The target is a ferrous iron transporter FeoA-like domain-containing protein from Clostridia.

Target sequence: MSHVFSLAKLKIGQIGEIVELKENGKTTIMSEKLGIAKGMSVIVLQQAVDWLVQIGSSQITLSKEMLNNIQVKEANI

Starting nanobody, numbered sequentially along the chain: QVQLQESGGGLVQAGGSLRLSCAASGSISSNYTWTWYRQAPGKQREWVATMLATGRTYYASSVEGRFTLSRDNAKNTVYLQMNSLKPEDTAVYYCNLLQDNVHYWGQGTQVTVSS

Backbone model:
């Protein structure tokens, strides 16, 4: 089984899959406004102060706090 | 279903150029993402470059300025122009198409850069 870890630990080049969004007001906003949900593919494109990530078909800039609210597993592909 | 076929790999001397192609068969959605990865023997797969459906591109720092993505939408094909090649660019190059939350992979094309 793949280990679950914070999106903040996903390396550039790894393909991740969202397995959990920590429940709070910020994850509700992510789901409703940004379309971020369990089962979506994630790729890290840039690791600046805020990270640029591809989630599903969308590109989203996430703060470190937001990265830690998203739990992923490494995709076996 | 989508099938991808890479081509354009080969043996080239350092400083040379190659152009890789990745052609998709089947249906491509409007919300796709093309990505090139590479993998050298004994190493983990490395991200090289990504092109969004909008045409916007992103590159790994190791290749920025030397590699350029382009596409031909009529042929459902993405290209990777590789200039100023170095021995450390030697790898099998894979294209990946992400659409509808599914990753499709080609079988890879070998690039070998001799010193």
């Amino acid at each position: 089984m793949s280990h679950v870890f914070s999106l903040a630990k996903l390396k550039i080049g790894q393909i991740g899959e969202i397995v959990e969004l920590k429940e709070n007001g910020k994850t509700t906003i992510m789901s409703e406004k940004l379309g971020i949900a369990k089962g979506m593919s994630v790729i890290v494109l840039q690791q600046a102060v805020d990270w640029l990530v591809q989630i599903g078909s969308s590109q989203i800039t996430l703060s470190k706090e937001m990265l830690n609210n998203i739990q992923v597993k490494e995709a076996n592909i | 279903q989508v099938q991808l076929q890479e081509s354009g790999g080969g043996l080239v001397q350092a400083g040379g150029s190659l152009r890789l192609s990745c052609a998709a068969s089947g249906s491509i959605s409007s919300n796709y993402t093309w990505t090139w990865y590479r993998q050298a023997p004994g190493k983990q797969r490395e991200w090289v470059a990504t092109m969004l459906a909008t045409g916007r591109t992103y590159y790994a720092s190791s290749v920025e300025g030397r590699f350029t993505l382009s596409r031909d939408n009529a042929k459902n094909t993405v290209y990777l122009q590789m200039n100023s090649l170095k021995p450390e660019d030697t790898a099998v190059y894979y294209c990946n198409l992400l659409q509808d939350n599914v990753h499709y992979w080609g079988q890879g094309t070998q690039v070998t850069v001799s010193s």

All structures and outcomes here come from computational prediction, and none has been measured.

Q: What is the expected effect of N31Q, in the binder's CDR1?

A: Essentially none. Asn31 only grazes the target's loop residue Ser57, while the longer Gln31 rests against it and forms a hydrogen bond. That bond seems to add little, and the starting sequence remains the working design.

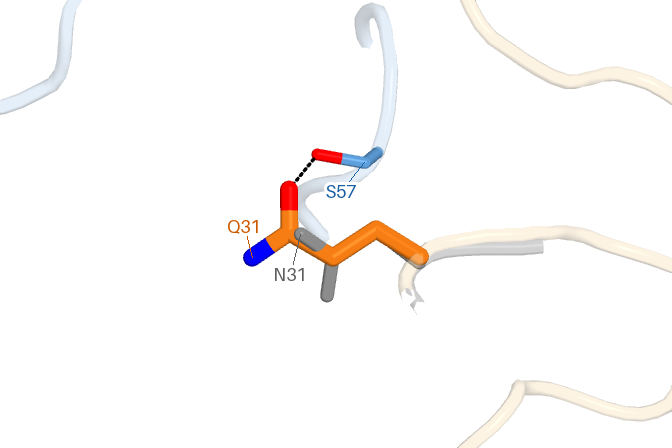
N31Q beside the target's Ser57, with the old side chain in gray, the new one in orange and target residues in blue. In every panel, a dashed line is a polar contact in that particular model; only those that persist from model to model count as bonds in the text.

Q: Does T33L/T50Y, in CDR1 and CDR2, improve the fit to the target?

A: Yes, predicted binding improves greatly. Leu33 trades threonine's hydrogen bond to the target's Gln54 for close contact with Ile43, Leu45 and Gln54. Tyr50 keeps Thr50's contact with the target's Leu45, adds Ile43, and hydrogen bonds to the backbone of Gly13 and Val44.

The larger side chains probably cover the greasy Ile43 and Leu45 patch better, though this step cannot divide the credit. Both changes enter the working design.

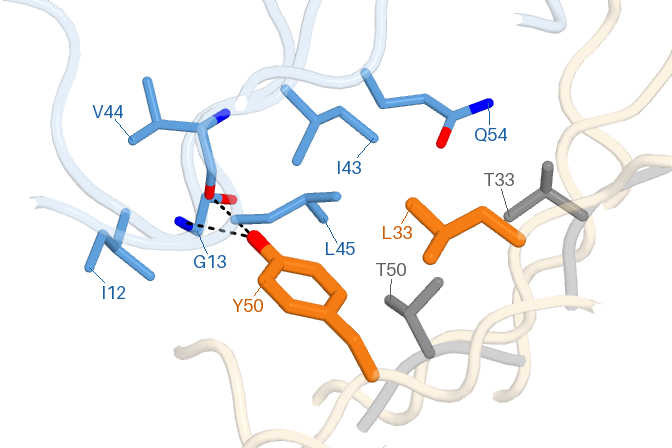
T33L/T50Y with the target's Gly13, Ile43, Val44, Leu45 and Gln54.

Q: Is N31G an improvement or a regression?

A: A predicted improvement, and it is carried forward. In place of asparagine's faint contact with the target's Ser57, Gly31 makes a hydrogen bond from its own backbone to the target's Gln54. Since a longer side chain brought nothing here, glycine may help by letting CDR1 bend into a better position.

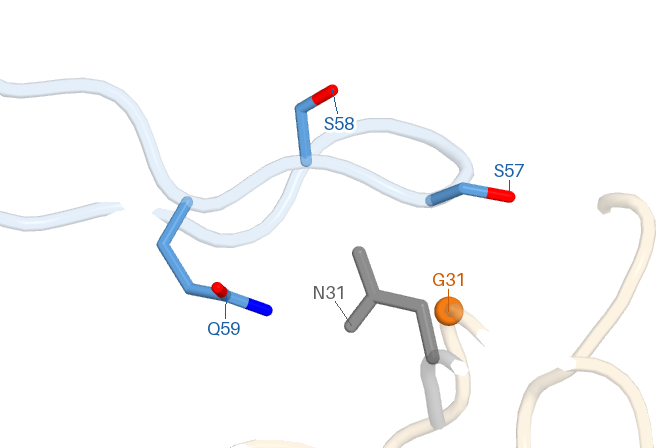
N31G near the target's Ser57, Ser58 and Gln59.

Q: Does binding rise after Y32E/H103E, in CDR1 and CDR3?

A: No, it is predicted to fall sharply, and the pair is dropped. Tyr32 only brushes the target's Gln54, but His103 lies against Ile15 and Ile77 and hydrogen bonds to Ser41. The variant cannot be placed reliably on the target. A negative charge beside those isoleucines could be costly, but either change may be responsible.

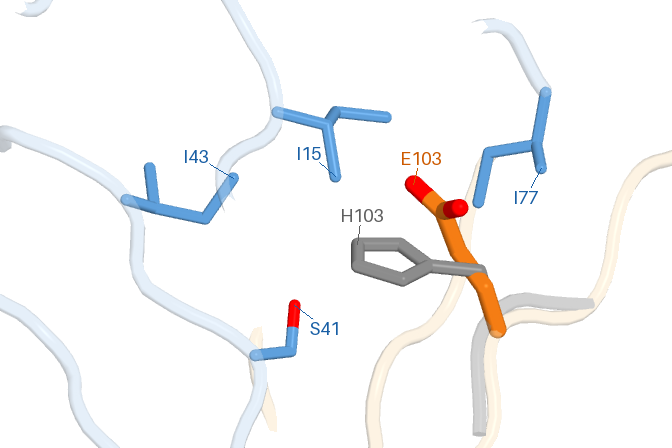
H103E laid onto the working design's pose, with the target's Ile15, Ser41, Ile43 and Ile77.

Q: Is Y50L worth making if the goal is tighter binding?

A: No, it is expected to bind far worse. Tyr50 spans the target's Ile12, Ile43 and Leu45 and hydrogen bonds to the backbone of Gly13 and Val44. Leu50 reaches only Leu45, and the binder's Leu33 loses its own contact with that residue.

The framework's Tyr37 picks up contacts with the target's Gly13 and Ile15, without making up the loss. Being hydrophobic is apparently not enough at position 50, so tyrosine stays.

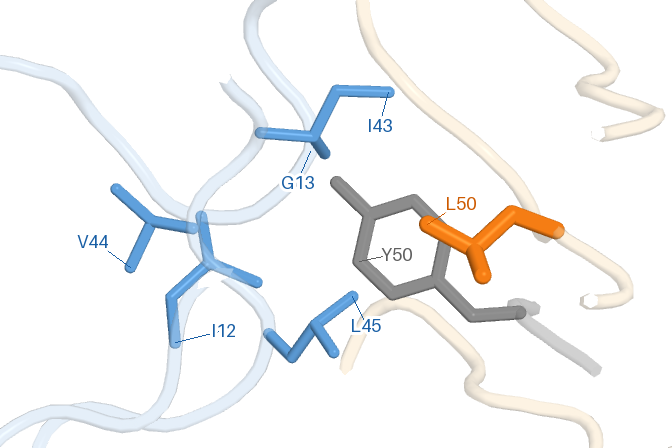
Y50L among the target's Ile12, Gly13, Ile43, Val44 and Leu45.

Q: What should we expect from N101I, in CDR3?

A: Weaker predicted binding, so it is set aside. Asn101 sits against the target's Met40 and hydrogen bonds to the backbone of Ser41. Ile101 keeps the Met40 contact, but its hydrocarbon side chain cannot supply the bond, which likely explains the decline.

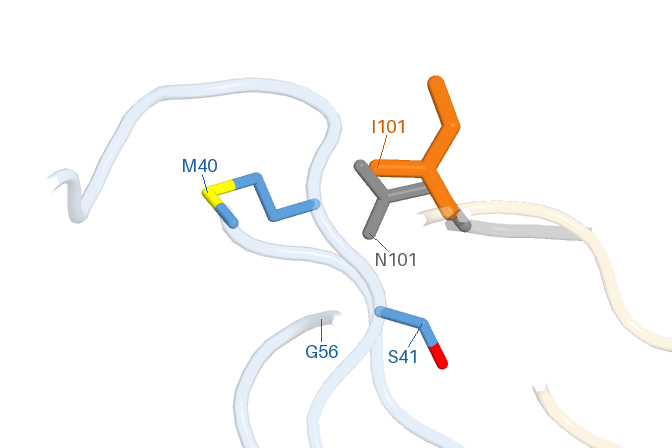
N101I with the target's Met40, Ser41 and Gly56.

Q: Does N101L make the surfaces more complementary?

A: No, modelled binding gets much worse, and Asn101 stays. Leu101 gives up both the target's Met40 and the Ser41 backbone bond, touching Gly56 instead. The binder's Leu98 also leaves the target's Ser41, and its Tyr58 leaves the target's Leu52. This wider disruption may be why leucine costs more than isoleucine.

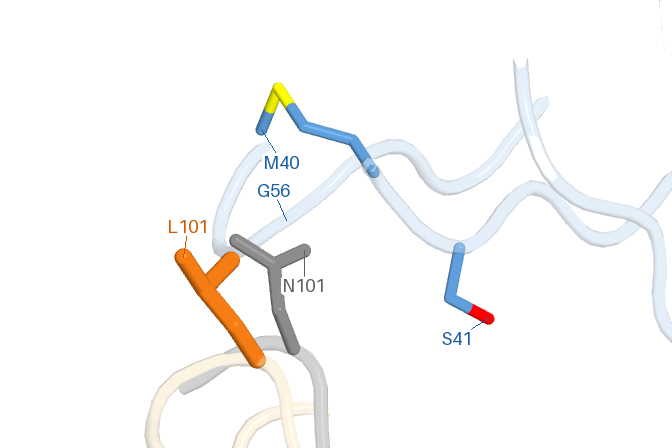
N101L with the target's Met40, Ser41 and Gly56.

Q: Is Y50T, which restores the starting residue, a gain or a loss?

A: A large predicted loss, and it is not kept. Of tyrosine's partners on the target, Thr50 retains only Leu45. The binder's Leu33 also comes away from the target's Ile43 and Leu45, and the binder's Leu52 from that same Leu45. Tyr50 therefore matters in its own right, perhaps partly by keeping its neighbors seated.

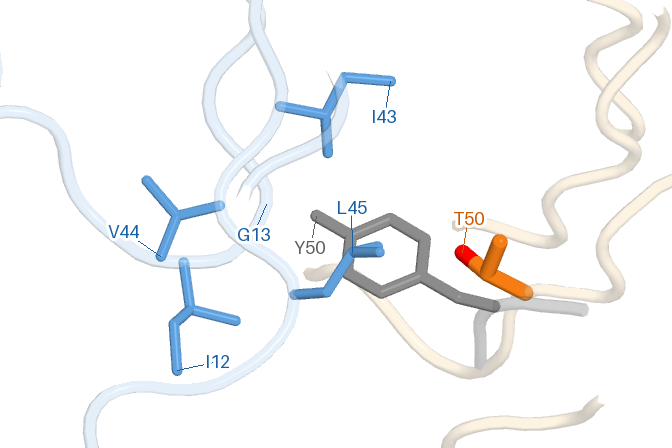
Y50T among the target's Ile12, Gly13, Ile43, Val44 and Leu45.

Q: Does binding go up with H103Y?

A: No, the prediction drops steeply, so His103 remains. Tyr103 reproduces histidine's contacts with the target's Ile15 and Ile77 and its hydrogen bond to Ser41. Elsewhere, the binder's Trp105 loses the target's Ile15 and its Tyr50 loses Ile12. The bigger ring may nudge the binder out of place, but the contacts do not really explain so large a drop.

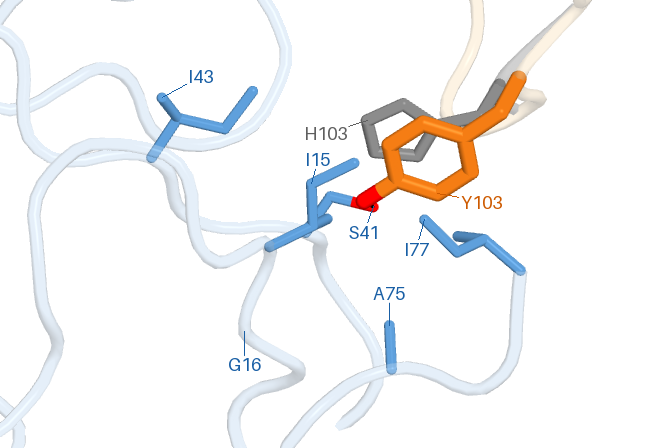
H103Y with the target's Ile15, Ser41, Ile43 and Ile77.

Q: Would L33H be worth synthesizing for a tighter binder?

A: No, its predicted binding is far weaker, and it is discarded. Leu33 nestles against the target's Ile43, Leu45 and Gln54, whereas the histidine variant has no dependable binding arrangement. A flat, polar ring is plausibly a poor match for this largely nonpolar spot.

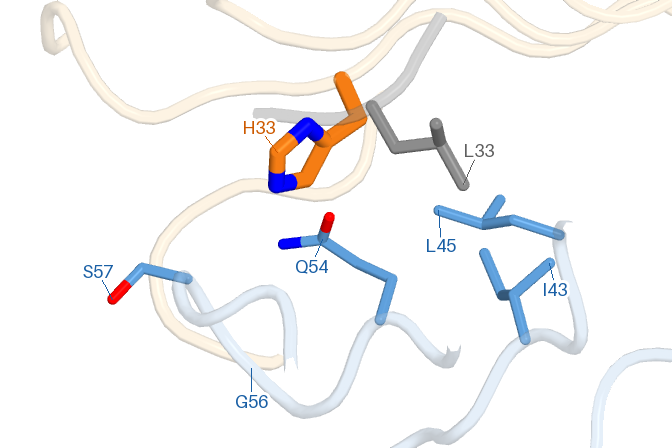
L33H near the target's Ile43, Leu45 and Gln54.

Q: How is L33K/L98I, in CDR1 and CDR3, expected to affect binding?

A: It is expected to weaken it greatly, and neither change is kept. Leu33 covers the target's Ile43, Leu45 and Gln54, while Leu98 touches Ser41. With both replaced, the position on the target becomes uncertain. Lysine's charge looks more disruptive than a swap between leucine and isoleucine, but this step cannot separate them.

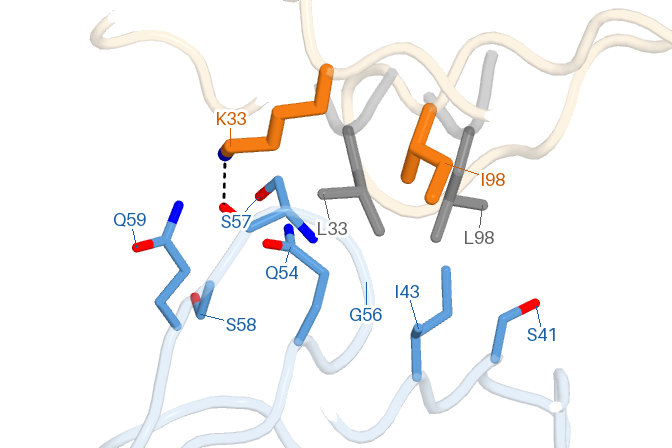
L33K/L98I with the target's Ser41, Ile43 and Gln54.

Q: Does Y58Q, in CDR2, give a better fit?

A: No, predicted binding worsens, and Tyr58 stays. Its ring lies against the target's Gln46 and Leu52, while Gln58 only skims Ile12, Leu45 and Gln46. The binder's Tyr50 also rearranges, losing the target's Ile12, Gly13 and Ile43 while gaining a bond to the Leu45 backbone. A slim, flexible side chain seems to offer too little surface here.

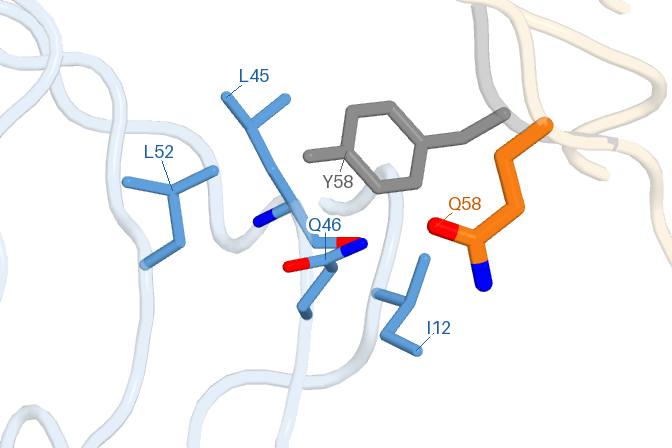
Y58Q with the target's Ile12, Leu45, Gln46 and Leu52.

Q: Is H103G an advance or a setback?

A: A major setback in the prediction, so it is dropped. Gly103 loses histidine's contact with the target's Ile15 and its bond to Ser41, and hardly reaches Ile77. The binder's Leu33 also slips off the target's Leu45 and Gln54, and the framework's Arg45 loses its bond to the Ile77 backbone.

With glycine and tyrosine both faring poorly, this site seems to need a side chain close to histidine in size and polarity.

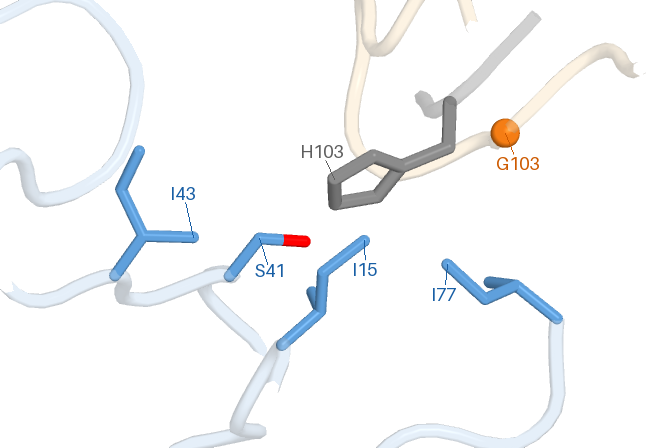
H103G with the target's Ile15, Ser41, Ile43 and Ile77.

Q: Does binding rise after Y58W?

A: Yes, it is predicted to rise, and Trp58 joins the working design. It keeps tyrosine's contacts with the target's Gln46 and Leu52, extends to Leu45, and hydrogen bonds to Gln46. The binder's Arg56 now bonds to Gln46 too, although its Tyr50 loses the target's Ile12 and its Leu98 loses Ser41.

Tryptophan offers a broad face plus a hydrogen bond donor, which probably suits this mix of leucines and glutamine.

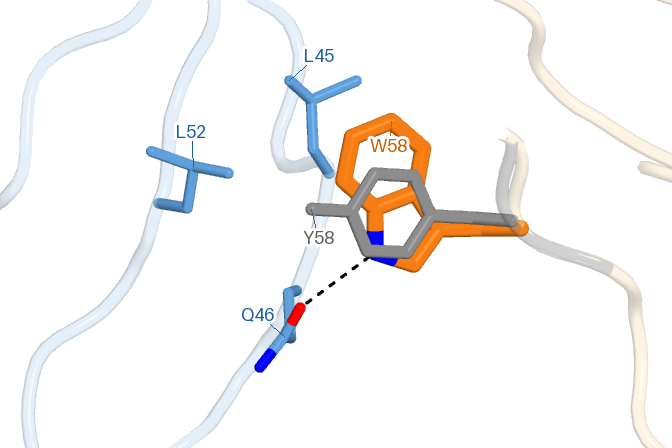
Y58W with the target's Leu45, Gln46 and Leu52.

Q: Is N101K a variant worth making?

A: No, it is expected to bind much more weakly and is left behind. In the working design, Asn101 touches the target's Met40 and hydrogen bonds to the backbone of Gly39 and Ser41. With lysine, no trustworthy complex emerges. Polarity alone seems insufficient, and asparagine's short amide may be what fits this stretch of backbone.

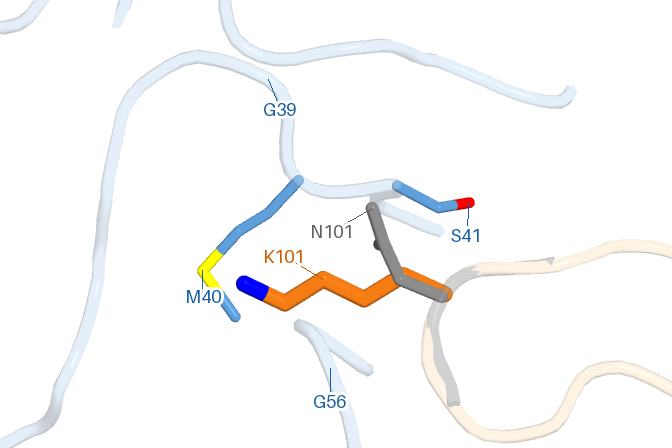
N101K laid onto the working design's pose, with the target's Gly39, Met40, Ser41 and Gly56.

Q: What is the expected effect of L33K on its own?

A: A large loss of predicted binding, so Leu33 stays. Where leucine meets the target's Ile43, Leu45 and Gln54, lysine again leaves the binder without a reliable placement. This change is damaging even without L98I, likely because, as with histidine, a polar group is brought to a greasy patch.

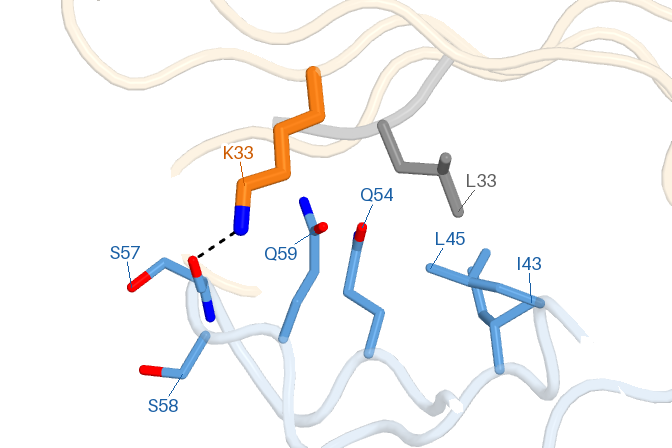
L33K near the target's Ile43, Leu45 and Gln54.

Q: Does Y50F improve complementarity?

A: No, predicted binding is about unchanged, and Tyr50 is retained. Phe50 cannot make tyrosine's hydrogen bond to the target's Gly13 backbone, but it keeps Ile43 and Leu45 and rests against Ile12 and Gly13. The binder's Tyr37 takes up a bond to Gly13, while its Trp58 loses the bond to Gln46.

Set beside the leucine and threonine results, this suggests that the aromatic ring matters much more than the hydroxyl.

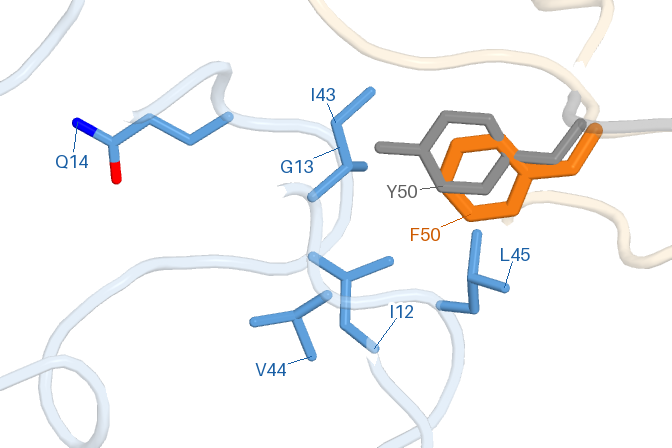
Y50F among the target's Ile12, Gly13, Ile43, Val44 and Leu45.

The best design overall carries N31G/T33L/T50Y/Y58W. It is predicted to bind far better than the starting nanobody, with a confidently modelled interface.

Final sequence: QVQLQESGGGLVQAGGSLRLSCAASGSISSGYLWTWYRQAPGKQREWVAYMLATGRTWYASSVEGRFTLSRDNAKNTVYLQMNSLKPEDTAVYYCNLLQDNVHYWGQGTQVTVSS

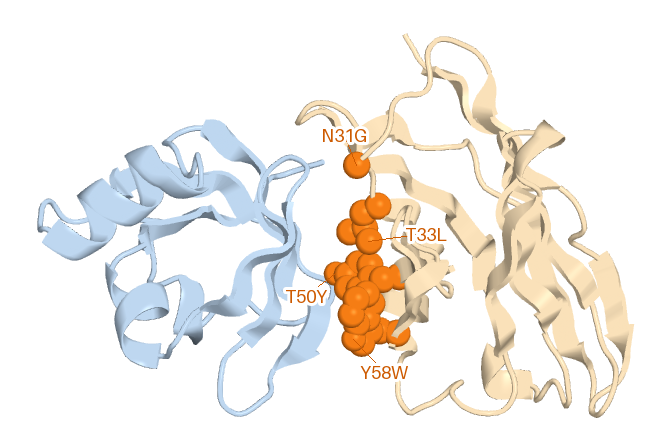
The final complex, with the target in pale blue, the binder in pale orange and side chains that differ from the start as orange spheres.

The predictions favor a binder that covers the target's strand residues Ile43 and Leu45, using leucine at binder position 33 and an aromatic ring, tyrosine or phenylalanine, at 50. At 58 they favor tryptophan, which reaches the target's Leu45 and Leu52 and hydrogen bonds to Gln46. Glycine is the best residue tried at 31.

In CDR3, they favor keeping Asn101 against the target's Gly39 to Ser41 stretch, and His103 between Ser41 and the nearby isoleucines. The framework's Tyr37, Arg45, Trp47 and Trp105 add contacts around the target's Ile12, Gly13, Ile15 and Ile77, though none was varied.

The changes to avoid, by these predictions, are histidine or lysine at 33, leucine or threonine at 50, glutamine at 58, isoleucine, leucine or lysine at 101, and glycine or tyrosine at 103.